Scientist: A phenylalanine on a helix stands out at this site, flanked by glutamates, with a lysine-bearing loop nearby. The target is ribosomal-protein-alanine acetyltransferase from Bacteroides, and the binder is a 92-residue minibinder.

Target: MLHIEKVEKSSEFILESVSKLISQLTSGDVYFTKSDFDNIISSECSNLYLLYNDDIIVGMFTLAHYITPTGKKYWLEDVVISEDMRGQSLGKRMVEEAIRIVSKDGKSKLMLTSKPSRIVANKLYQSVGFQKKETNVYKMDFDK

Starting binder: NPEKEAKKRLKEAEKLAKKIKDKKAKKLVKQMVKIAKKPLAPGAKEKMEKLFDKVEKLARKFPDKKYRFKVIYKAHRVANYFFTIREERKKQ

Predicted structure:
Amino acid sequence: MLHIEKVEKSSEFILESVSKLISQLTSGDVYFTKSDFDNIISSECSNLYLLYNDDIIVGMFTLAHYITPTGKKYWLEDVVISEDMRGQSLGKRMVEEAIRIVSKDGKSKLMLTSKPSRIVANKLYQSVGFQKKETNVYKMDFDK
Amino acid sequence: NPEKEAKKRLKEAEKLAKKIKDKKAKKLVKQMVKIAKKPLAPGAKEKMEKLFDKVEKLARKFPDKKYRFKVIYKAHRVANYFFTIREERKKQ
Repeated sequence: MLHIEKVEKSSEFILESVSKLISQLTSGDVYFTKSDFDNIISSECSNLYLLYNDDIIVGMFTLAHYITPTGKKYWLEDVVISEDMRGQSLGKRMVEEAIRIVSKDGKSKLMLTSKPSRIVANKLYQSVGFQKKETNVYKMDFDK
Repeated sequence: NPEKEAKKRLKEAEKLAKKIKDKKAKKLVKQMVKIAKKPLAPGAKEKMEKLFDKVEKLARKFPDKKYRFKVIYKAHRVANYFFTIREERKKQ
């Protein structure tokens, strides 16, 4: 049975599971500490959700939010499905839950970014109601 | 409806505890479910945290890695339900 819940309780075993999922996103070393995990759990603005298949964690996503003078904005980040459980229906289930959570919080915007090469994911996002926004994303890294 | 959602979570928590085969782990998680039924009771948070820590310590001793995670995931879901219900009721 599939179930999605916000993480409210820290655990080193859960941290290990989350770290494994993160490694699928980055294709490299993942530096995600217990302190990082605890900071997310205590945050009012960054909420981690886990997808369970019975008693096994098979996916995750993050909903972050903030308010600026132009309104309340949500971002869907780090959507991951375990390699062992890959399927469009699980991804759709997580994205639909994220939409449901945000829709309950009144007037806002829900945003995400996705590489053009992620054809299947991009079709999914549009099928559930996301509209492609014509804009550039600019990045500056600070590695110290 | 917050109260309806809380009842659903508590019913699922009871099911999770019943699925645990190890007698000691099952007993601890059943105690966690009992605490979750009165999430605003004095000391409930501290008791839940201690019970979960005991389950984690017990599970580290299991030789089967898959079973270890199955027990921890069930216990973690019960603890998570407790904190979810507690936070919702504190807002009321």

Colleague: That is target Phe13, and the binder meets the site mainly through its fourth helix. Every structure and binding effect here is computed, not measured. Each step makes swaps in the parent, the best binder so far.

Scientist: In helix 4, Ile72 rests on target Phe13, Tyr73 hydrogen-bonds to target Ser17, and Phe83 covers target Glu8 and Lys9. What happens with I72L+Y73F+F83V?

Colleague: Predicted binding gets far weaker, with no reliable pose. Phenylalanine lacks the hydroxyl and valine offers less surface than a ring, but the blame can't be assigned.

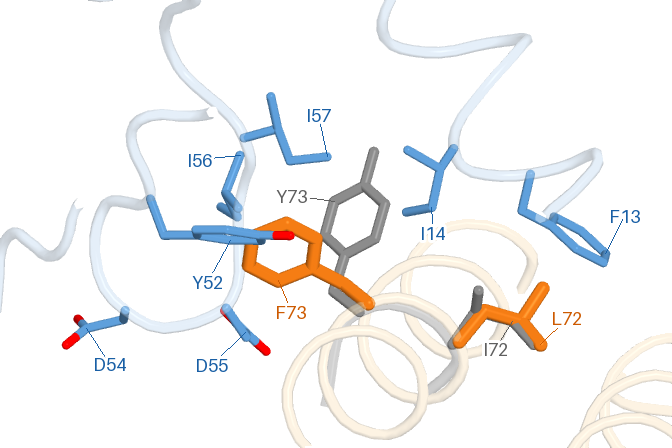
Y73F and I72L are laid onto the parent's pose near target Phe13 and Asp55, with old side chains gray, new ones orange and target residues blue. Each close-up shows one of several predicted models, with close polar atoms joined by dashes; the description keeps to bonds found in a majority of the models.

Scientist: Tyr81 hydrogen-bonds to target His3, Glu87 has no steady partner, and Ile72 touches target Phe13. Should I prioritize I72M+Y81H+E87K?

Colleague: Yes, predicted binding rises greatly, and this becomes the parent. Met72 stays on Phe13, His81 only grazes target Glu5, and Lys87 forms a salt bridge with target Glu8, despite target Lys6 nearby. That charge pairing plausibly helps, though no swap is isolated.

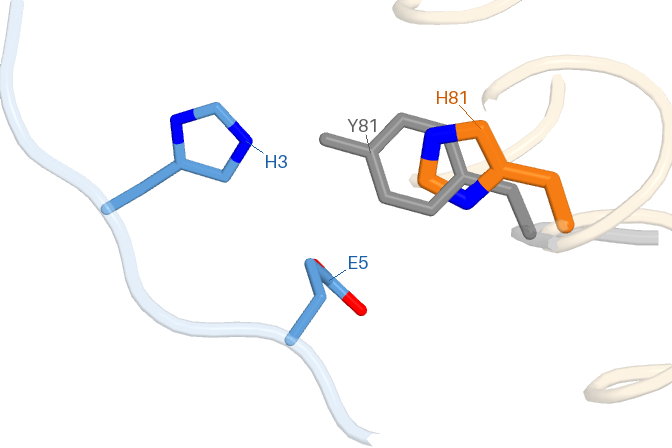
Y81H is shown beside target His3 and Glu5.

Scientist: Glu56, in helix 3, now sits near the like charge of target Glu12, while Phe83 covers target Glu8 and Lys9. Is binding preserved in E56P+F83Y?

Colleague: No, the prediction is lower. Tyr83 keeps the ring's contacts, but Pro56 has no steady partner, and binder Ala79 leaves Lys9. Proline may distort the helix, outweighing any relief from repulsion.

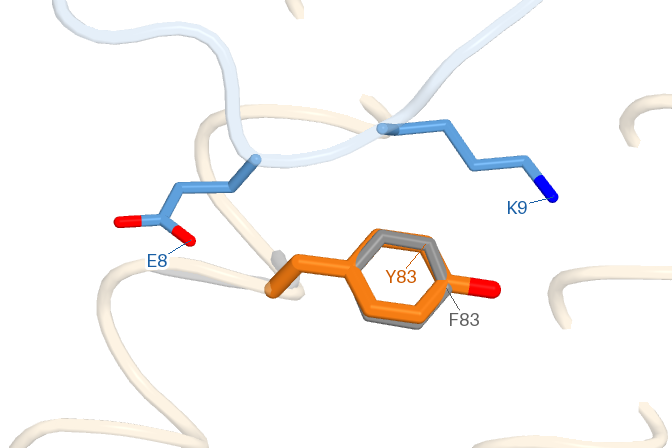
F83Y is shown beside target Glu8 and Lys9.

Scientist: Asn80 hydrogen-bonds to the backbone of target Lys6, Glu8 and Lys9, beside Phe83 on that loop. Does N80Q+F83V leave binding better or worse?

Colleague: Far worse in the model, with no trustworthy pose. Glutamine's extra carbon could put the amide out of register with the backbone, although F83V also appeared in an earlier failure.

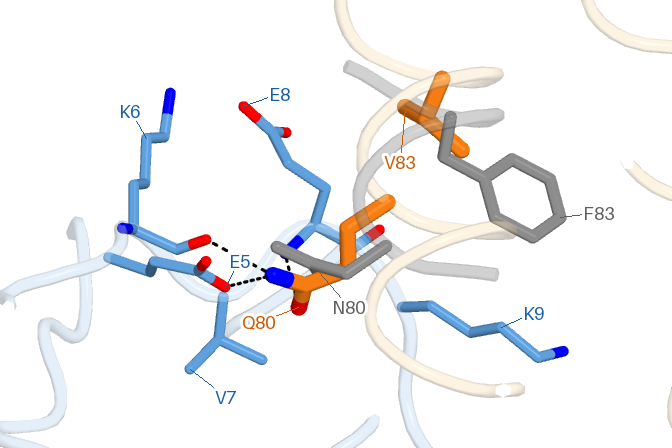
N80Q and F83V are shown along the target loop from Glu5 to Lys9.

Scientist: Arg68 now has no steady contact, whereas His76 hydrogen-bonds to the backbone of target Lys9 and touches target Ile14. What happens with R68A+H76R?

Colleague: Computed binding drops sharply, and the placement becomes uncertain. I suspect a long, charged arginine fits poorly where the compact histidine sits, though alanine could contribute.

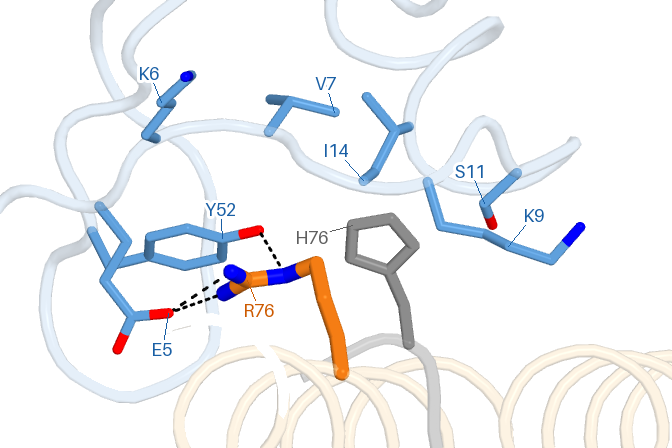
H76R is shown near target Lys9, Ser11 and Ile14.

Scientist: Ala79 and Phe83 both lean on target Lys9. Should I prioritize A79D+F83H?

Colleague: No, predicted binding falls steeply, without a dependable pose. Aspartate might seem suited to lysine, but both swaps put polar groups where nonpolar ones probably meet its hydrocarbon stem.

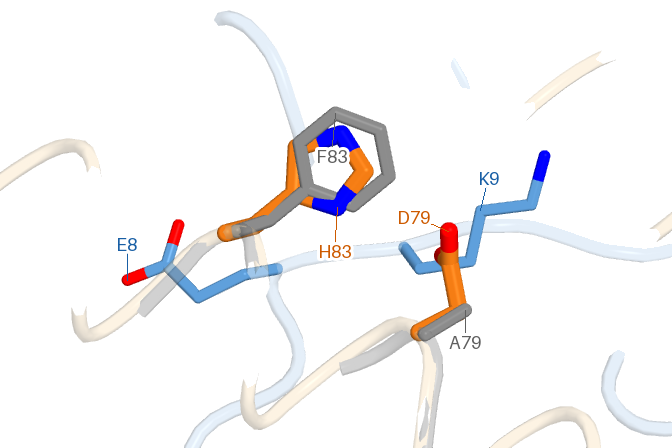
F83H and A79D are laid onto the parent's pose by target Glu8 and Lys9.

Scientist: Phe52, in helix 3, touches target Lys9 and Ser11, and Met72 touches target Phe13. Is binding preserved in F52H+M72L?

Colleague: Preserved and improved, as predicted, so this is the new parent. His52 keeps Ser11, Leu72 shifts to target Glu12, and binder Glu56 hydrogen-bonds to Glu12's backbone. Binder His76 gains Ser11, while Tyr73 loses its bond to target Ser17. The binder seems to settle differently, perhaps because histidine suits the polar loop.

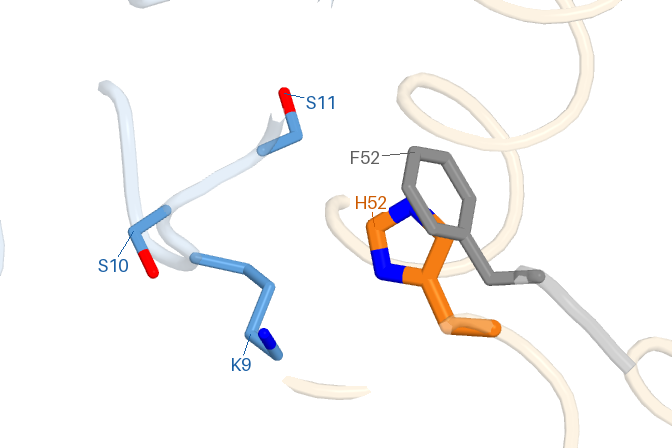
F52H is shown beside target Lys9, Ser10 and Ser11.

Scientist: Glu56 has that backbone bond, and Lys70 forms a salt bridge with target Asp55. Tell me whether E56M+K70R binds better or worse.

Colleague: Much worse, by prediction. Neither new residue holds a steady contact, and binder His52 and His76 stop packing against target Ser11. Salt bridges appear elsewhere but apparently don't compensate. Glutamate's backbone bond may be worth its awkward charge.

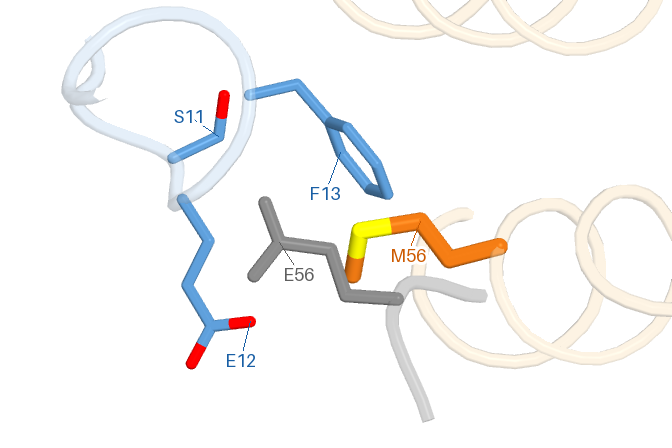
E56M is shown near target Ser11, Glu12 and Phe13.

Scientist: Tyr73 lies against target Phe13, Tyr52 and Asp55, Phe83 covers target Glu8 and Lys9, and Thr84 brushes target Glu5 and Glu8. What happens with Y73W+F83N+T84D?

Colleague: Modelled binding gets far weaker, with no clear pose. Tryptophan may crowd its niche, asparagine gives up the ring, and aspartate brings negative charge toward two glutamates. Any could be responsible.

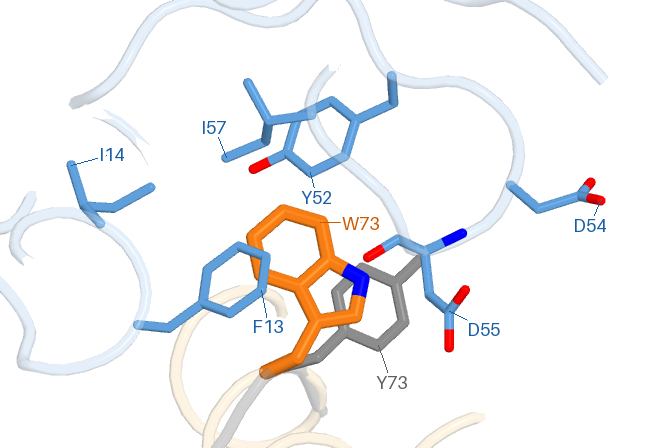
Y73W is laid onto the parent's pose among target Phe13, Tyr52 and Asp55.

Scientist: Phe69, in helix 4, shares target Phe13 with Tyr73. Should I prioritize F69M+Y73F?

Colleague: Yes, predicted binding rises, and both swaps carry forward. Flexible Met69 reaches Phe13 and target Glu16, and binder Lys65 gains a salt bridge with Glu16. Phe73 keeps tyrosine's neighbours, so the hydroxyl looks dispensable. This parent contains both Leu72 and Phe73, which casts suspicion on F83V in the first step, though the background differs.

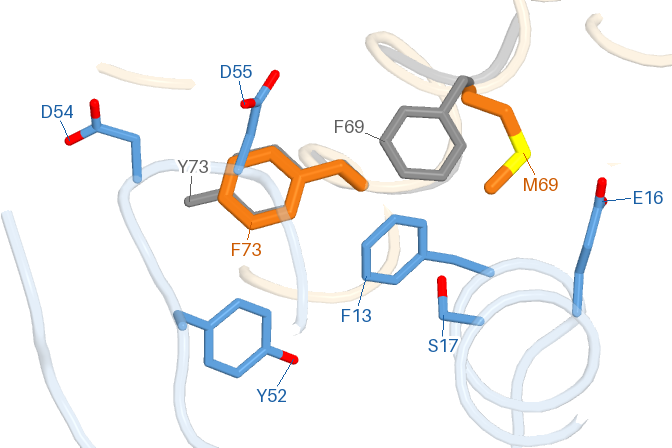
Y73F and F69M are shown near target Phe13, Glu16 and Tyr52.

Scientist: Leu72 now only brushes target Glu12 and Phe13, Arg77 hydrogen-bonds to target His3, and Lys87 pairs with target Glu8. Is binding preserved in L72N+R77L+K87Y?

Colleague: No, it is predicted to fall greatly, leaving no convincing pose. Removing two positive charges that face an acidic surface, along with their polar contacts, is a plausible cause.

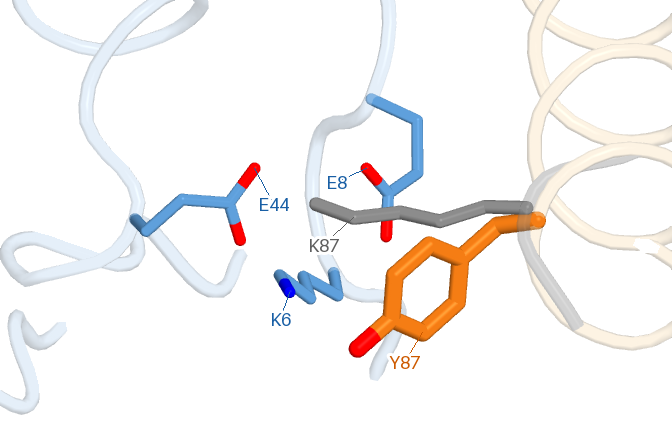
K87Y is laid onto the parent's pose near target Lys6, Glu8 and Glu44.

Scientist: Glu56 bonds to the backbone of target Glu12, and Asn80 to that of the target's lysine loop. Is E56Y+N80Y better or worse?

Colleague: Far worse computationally, with no settled pose. Tyrosine probably cannot reproduce the several close hydrogen bonds of asparagine's small amide, and the glutamate goes too.

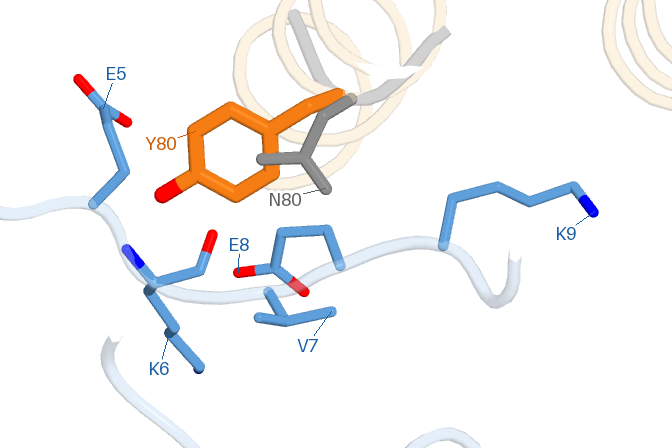
N80Y is laid onto the parent's pose along target Glu5 to Lys9.

Scientist: Glu56 and Leu72 both meet target Glu12, and Phe83 rests on target Lys9. What happens with E56L+L72Y+F83L?

Colleague: Expected binding weakens greatly, and no pose is reliable. Leucine supplies neither glutamate's hydrogen bond nor phenylalanine's flat face, and tyrosine may be too bulky at 72.

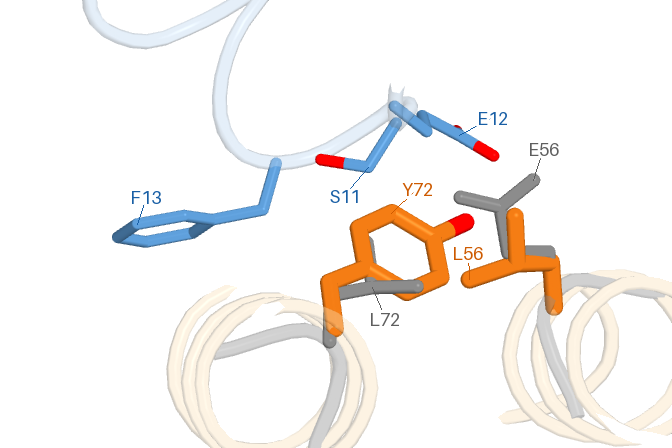
L72Y and E56L are laid onto the parent's pose by target Ser11, Glu12 and Phe13.

Scientist: Leu72 grazes target Phe13, and Phe73 lies against target Phe13, Tyr52 and Asp55. Should I prioritize L72N+F73T?

Colleague: No, predicted binding falls. Asn72 touches Phe13, while Thr73 keeps the ring's neighbours and bonds to Asp55's backbone. But binder Arg9, His52 and Glu56 lose interactions with target Glu5, Ser11 and Glu12. Smaller side chains may draw the binder toward Asp55 at their expense.

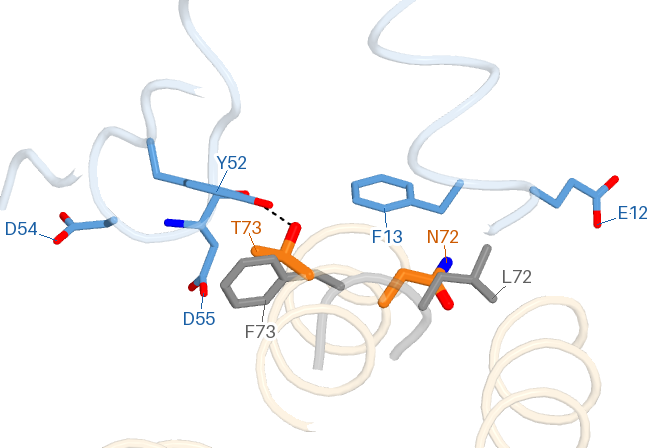
F73T and L72N are shown near target Phe13, Tyr52 and Asp55.

Scientist: With Glu56 bonded to target Glu12 and Phe73 against target Phe13 and Tyr52, is binding preserved in E56K+F73H?

Colleague: No, the model has it greatly reduced, with no credible pose. Lysine should complement Glu12, but it cannot accept a backbone hydrogen bond, and histidine may be too polar for those aromatic neighbours.

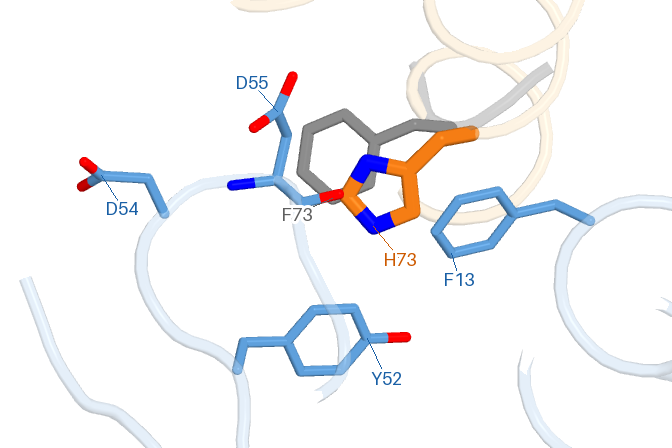
F73H is laid onto the parent's pose among target Phe13, Tyr52 and Asp55.

Scientist: Arg9, in helix 1, forms a salt bridge with target Glu5, and Ala79 skims target Lys9. Does R9H+A79S leave binding better or worse?

Colleague: Worse, in the prediction. His9 only brushes target His3 and Glu5, Ser79 still skims Lys9, and binder His52 leaves target Ser11. The lost salt bridge seems the likelier cost, since histidine is shorter and mostly uncharged.

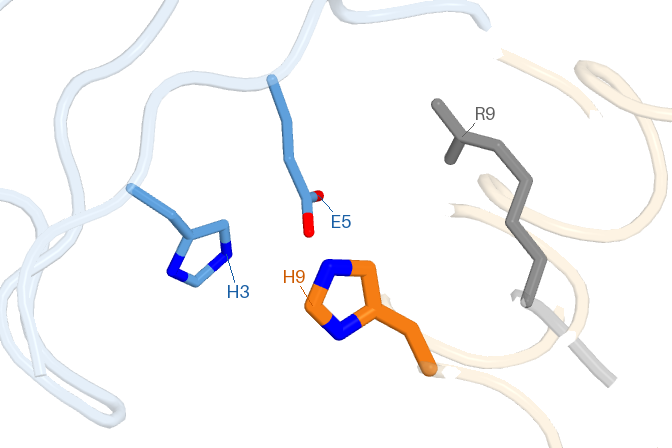
R9H is shown beside target His3 and Glu5.

Scientist: Leu72 lightly touches target Glu12 and Phe13, and Arg77 bonds to target His3. What happens with L72Y+R77K?

Colleague: Predicted binding gets far weaker, and the pose is uncertain. Lysine keeps the charge, so arginine's reach and shape may matter, or tyrosine may crowd position 72, as suspected before.

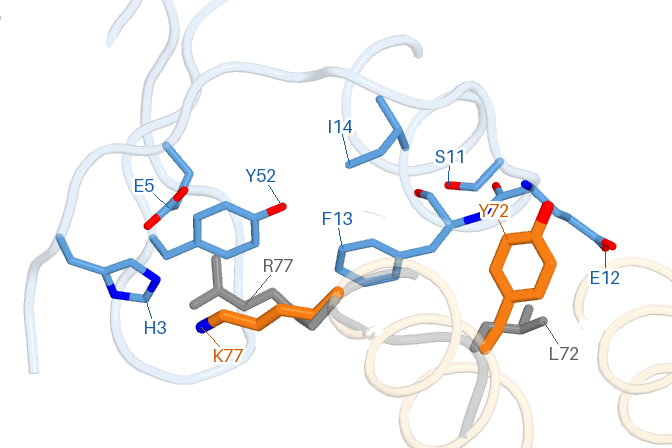
L72Y and R77K are laid onto the parent's pose near target His3, Glu12 and Phe13.

Scientist: Phe73 touches target Phe13, Tyr52 and Asp55, and Arg77 holds target His3. Should I prioritize F73M+R77F?

Colleague: No, computed binding falls sharply, without a dependable pose. Methionine gives up aromatic packing, and phenylalanine cannot donate arginine's hydrogen bond. Either loss could matter.

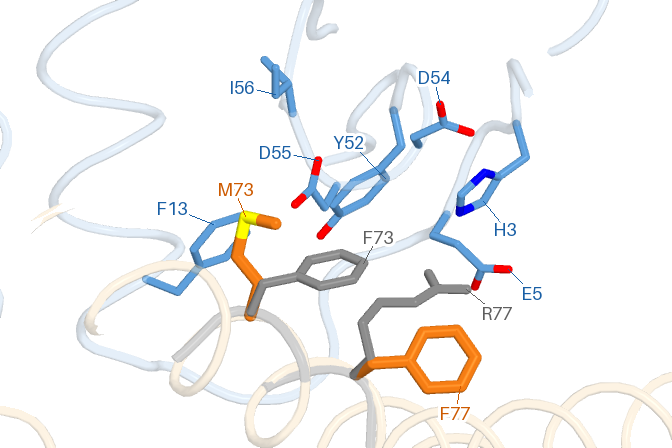
F73M and R77F are laid onto the parent's pose near target His3, Phe13 and Tyr52.

Scientist: Which design comes out best overall?

Colleague: The one carrying F52H+F69M+I72L+Y73F+Y81H+E87K. It is predicted to bind far better than the start, with a confidently modelled interface.

Final binder: NPEKEAKKRLKEAEKLAKKIKDKKAKKLVKQMVKIAKKPLAPGAKEKMEKLHDKVEKLARKFPDKKYRMKVLFKAHRVANHFFTIRKERKKQ

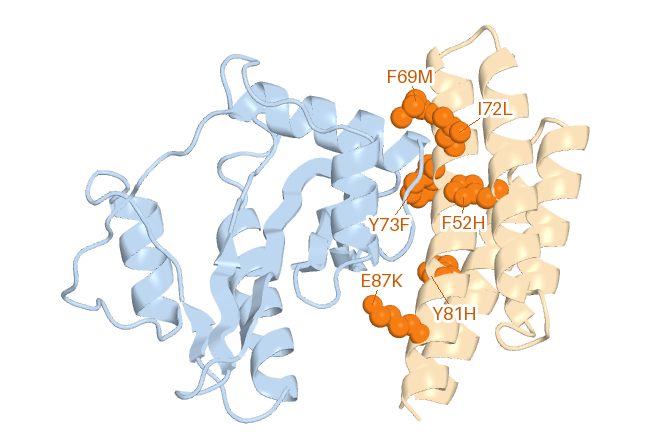
The final complex shows the target in pale blue and the binder in pale orange, with side chains changed from the start as orange spheres.

Scientist: So what does this target want from a binder?

Colleague: The predictions favor moderately sized nonpolar side chains around target Phe13: Met69, Leu72 and Phe73, whose ring also meets target Tyr52. Along the target's loop, they favor compact polar residues, His52 and His76 at Ser11 and Asn80 on the backbone, with Phe83 over Lys9. Binder Glu56 accepts a backbone bond from target Glu12, and binder Arg77 bonds to target His3. Around this core, positive binder residues meet the target's acids: Arg9 with Glu5, Arg60 with Glu12, Lys65 with Glu16, Lys70 with Asp55, and Lys87 with Glu8.

The predictions discourage losing the ring at 83, enlarging 76 or 80, placing tyrosine at 72, and replacing Glu56 or Arg77. Since swaps always come in groups, each preference is an inference. The broad one is to keep backbone hydrogen bonds and snug packing, even where a charge swap looks attractive.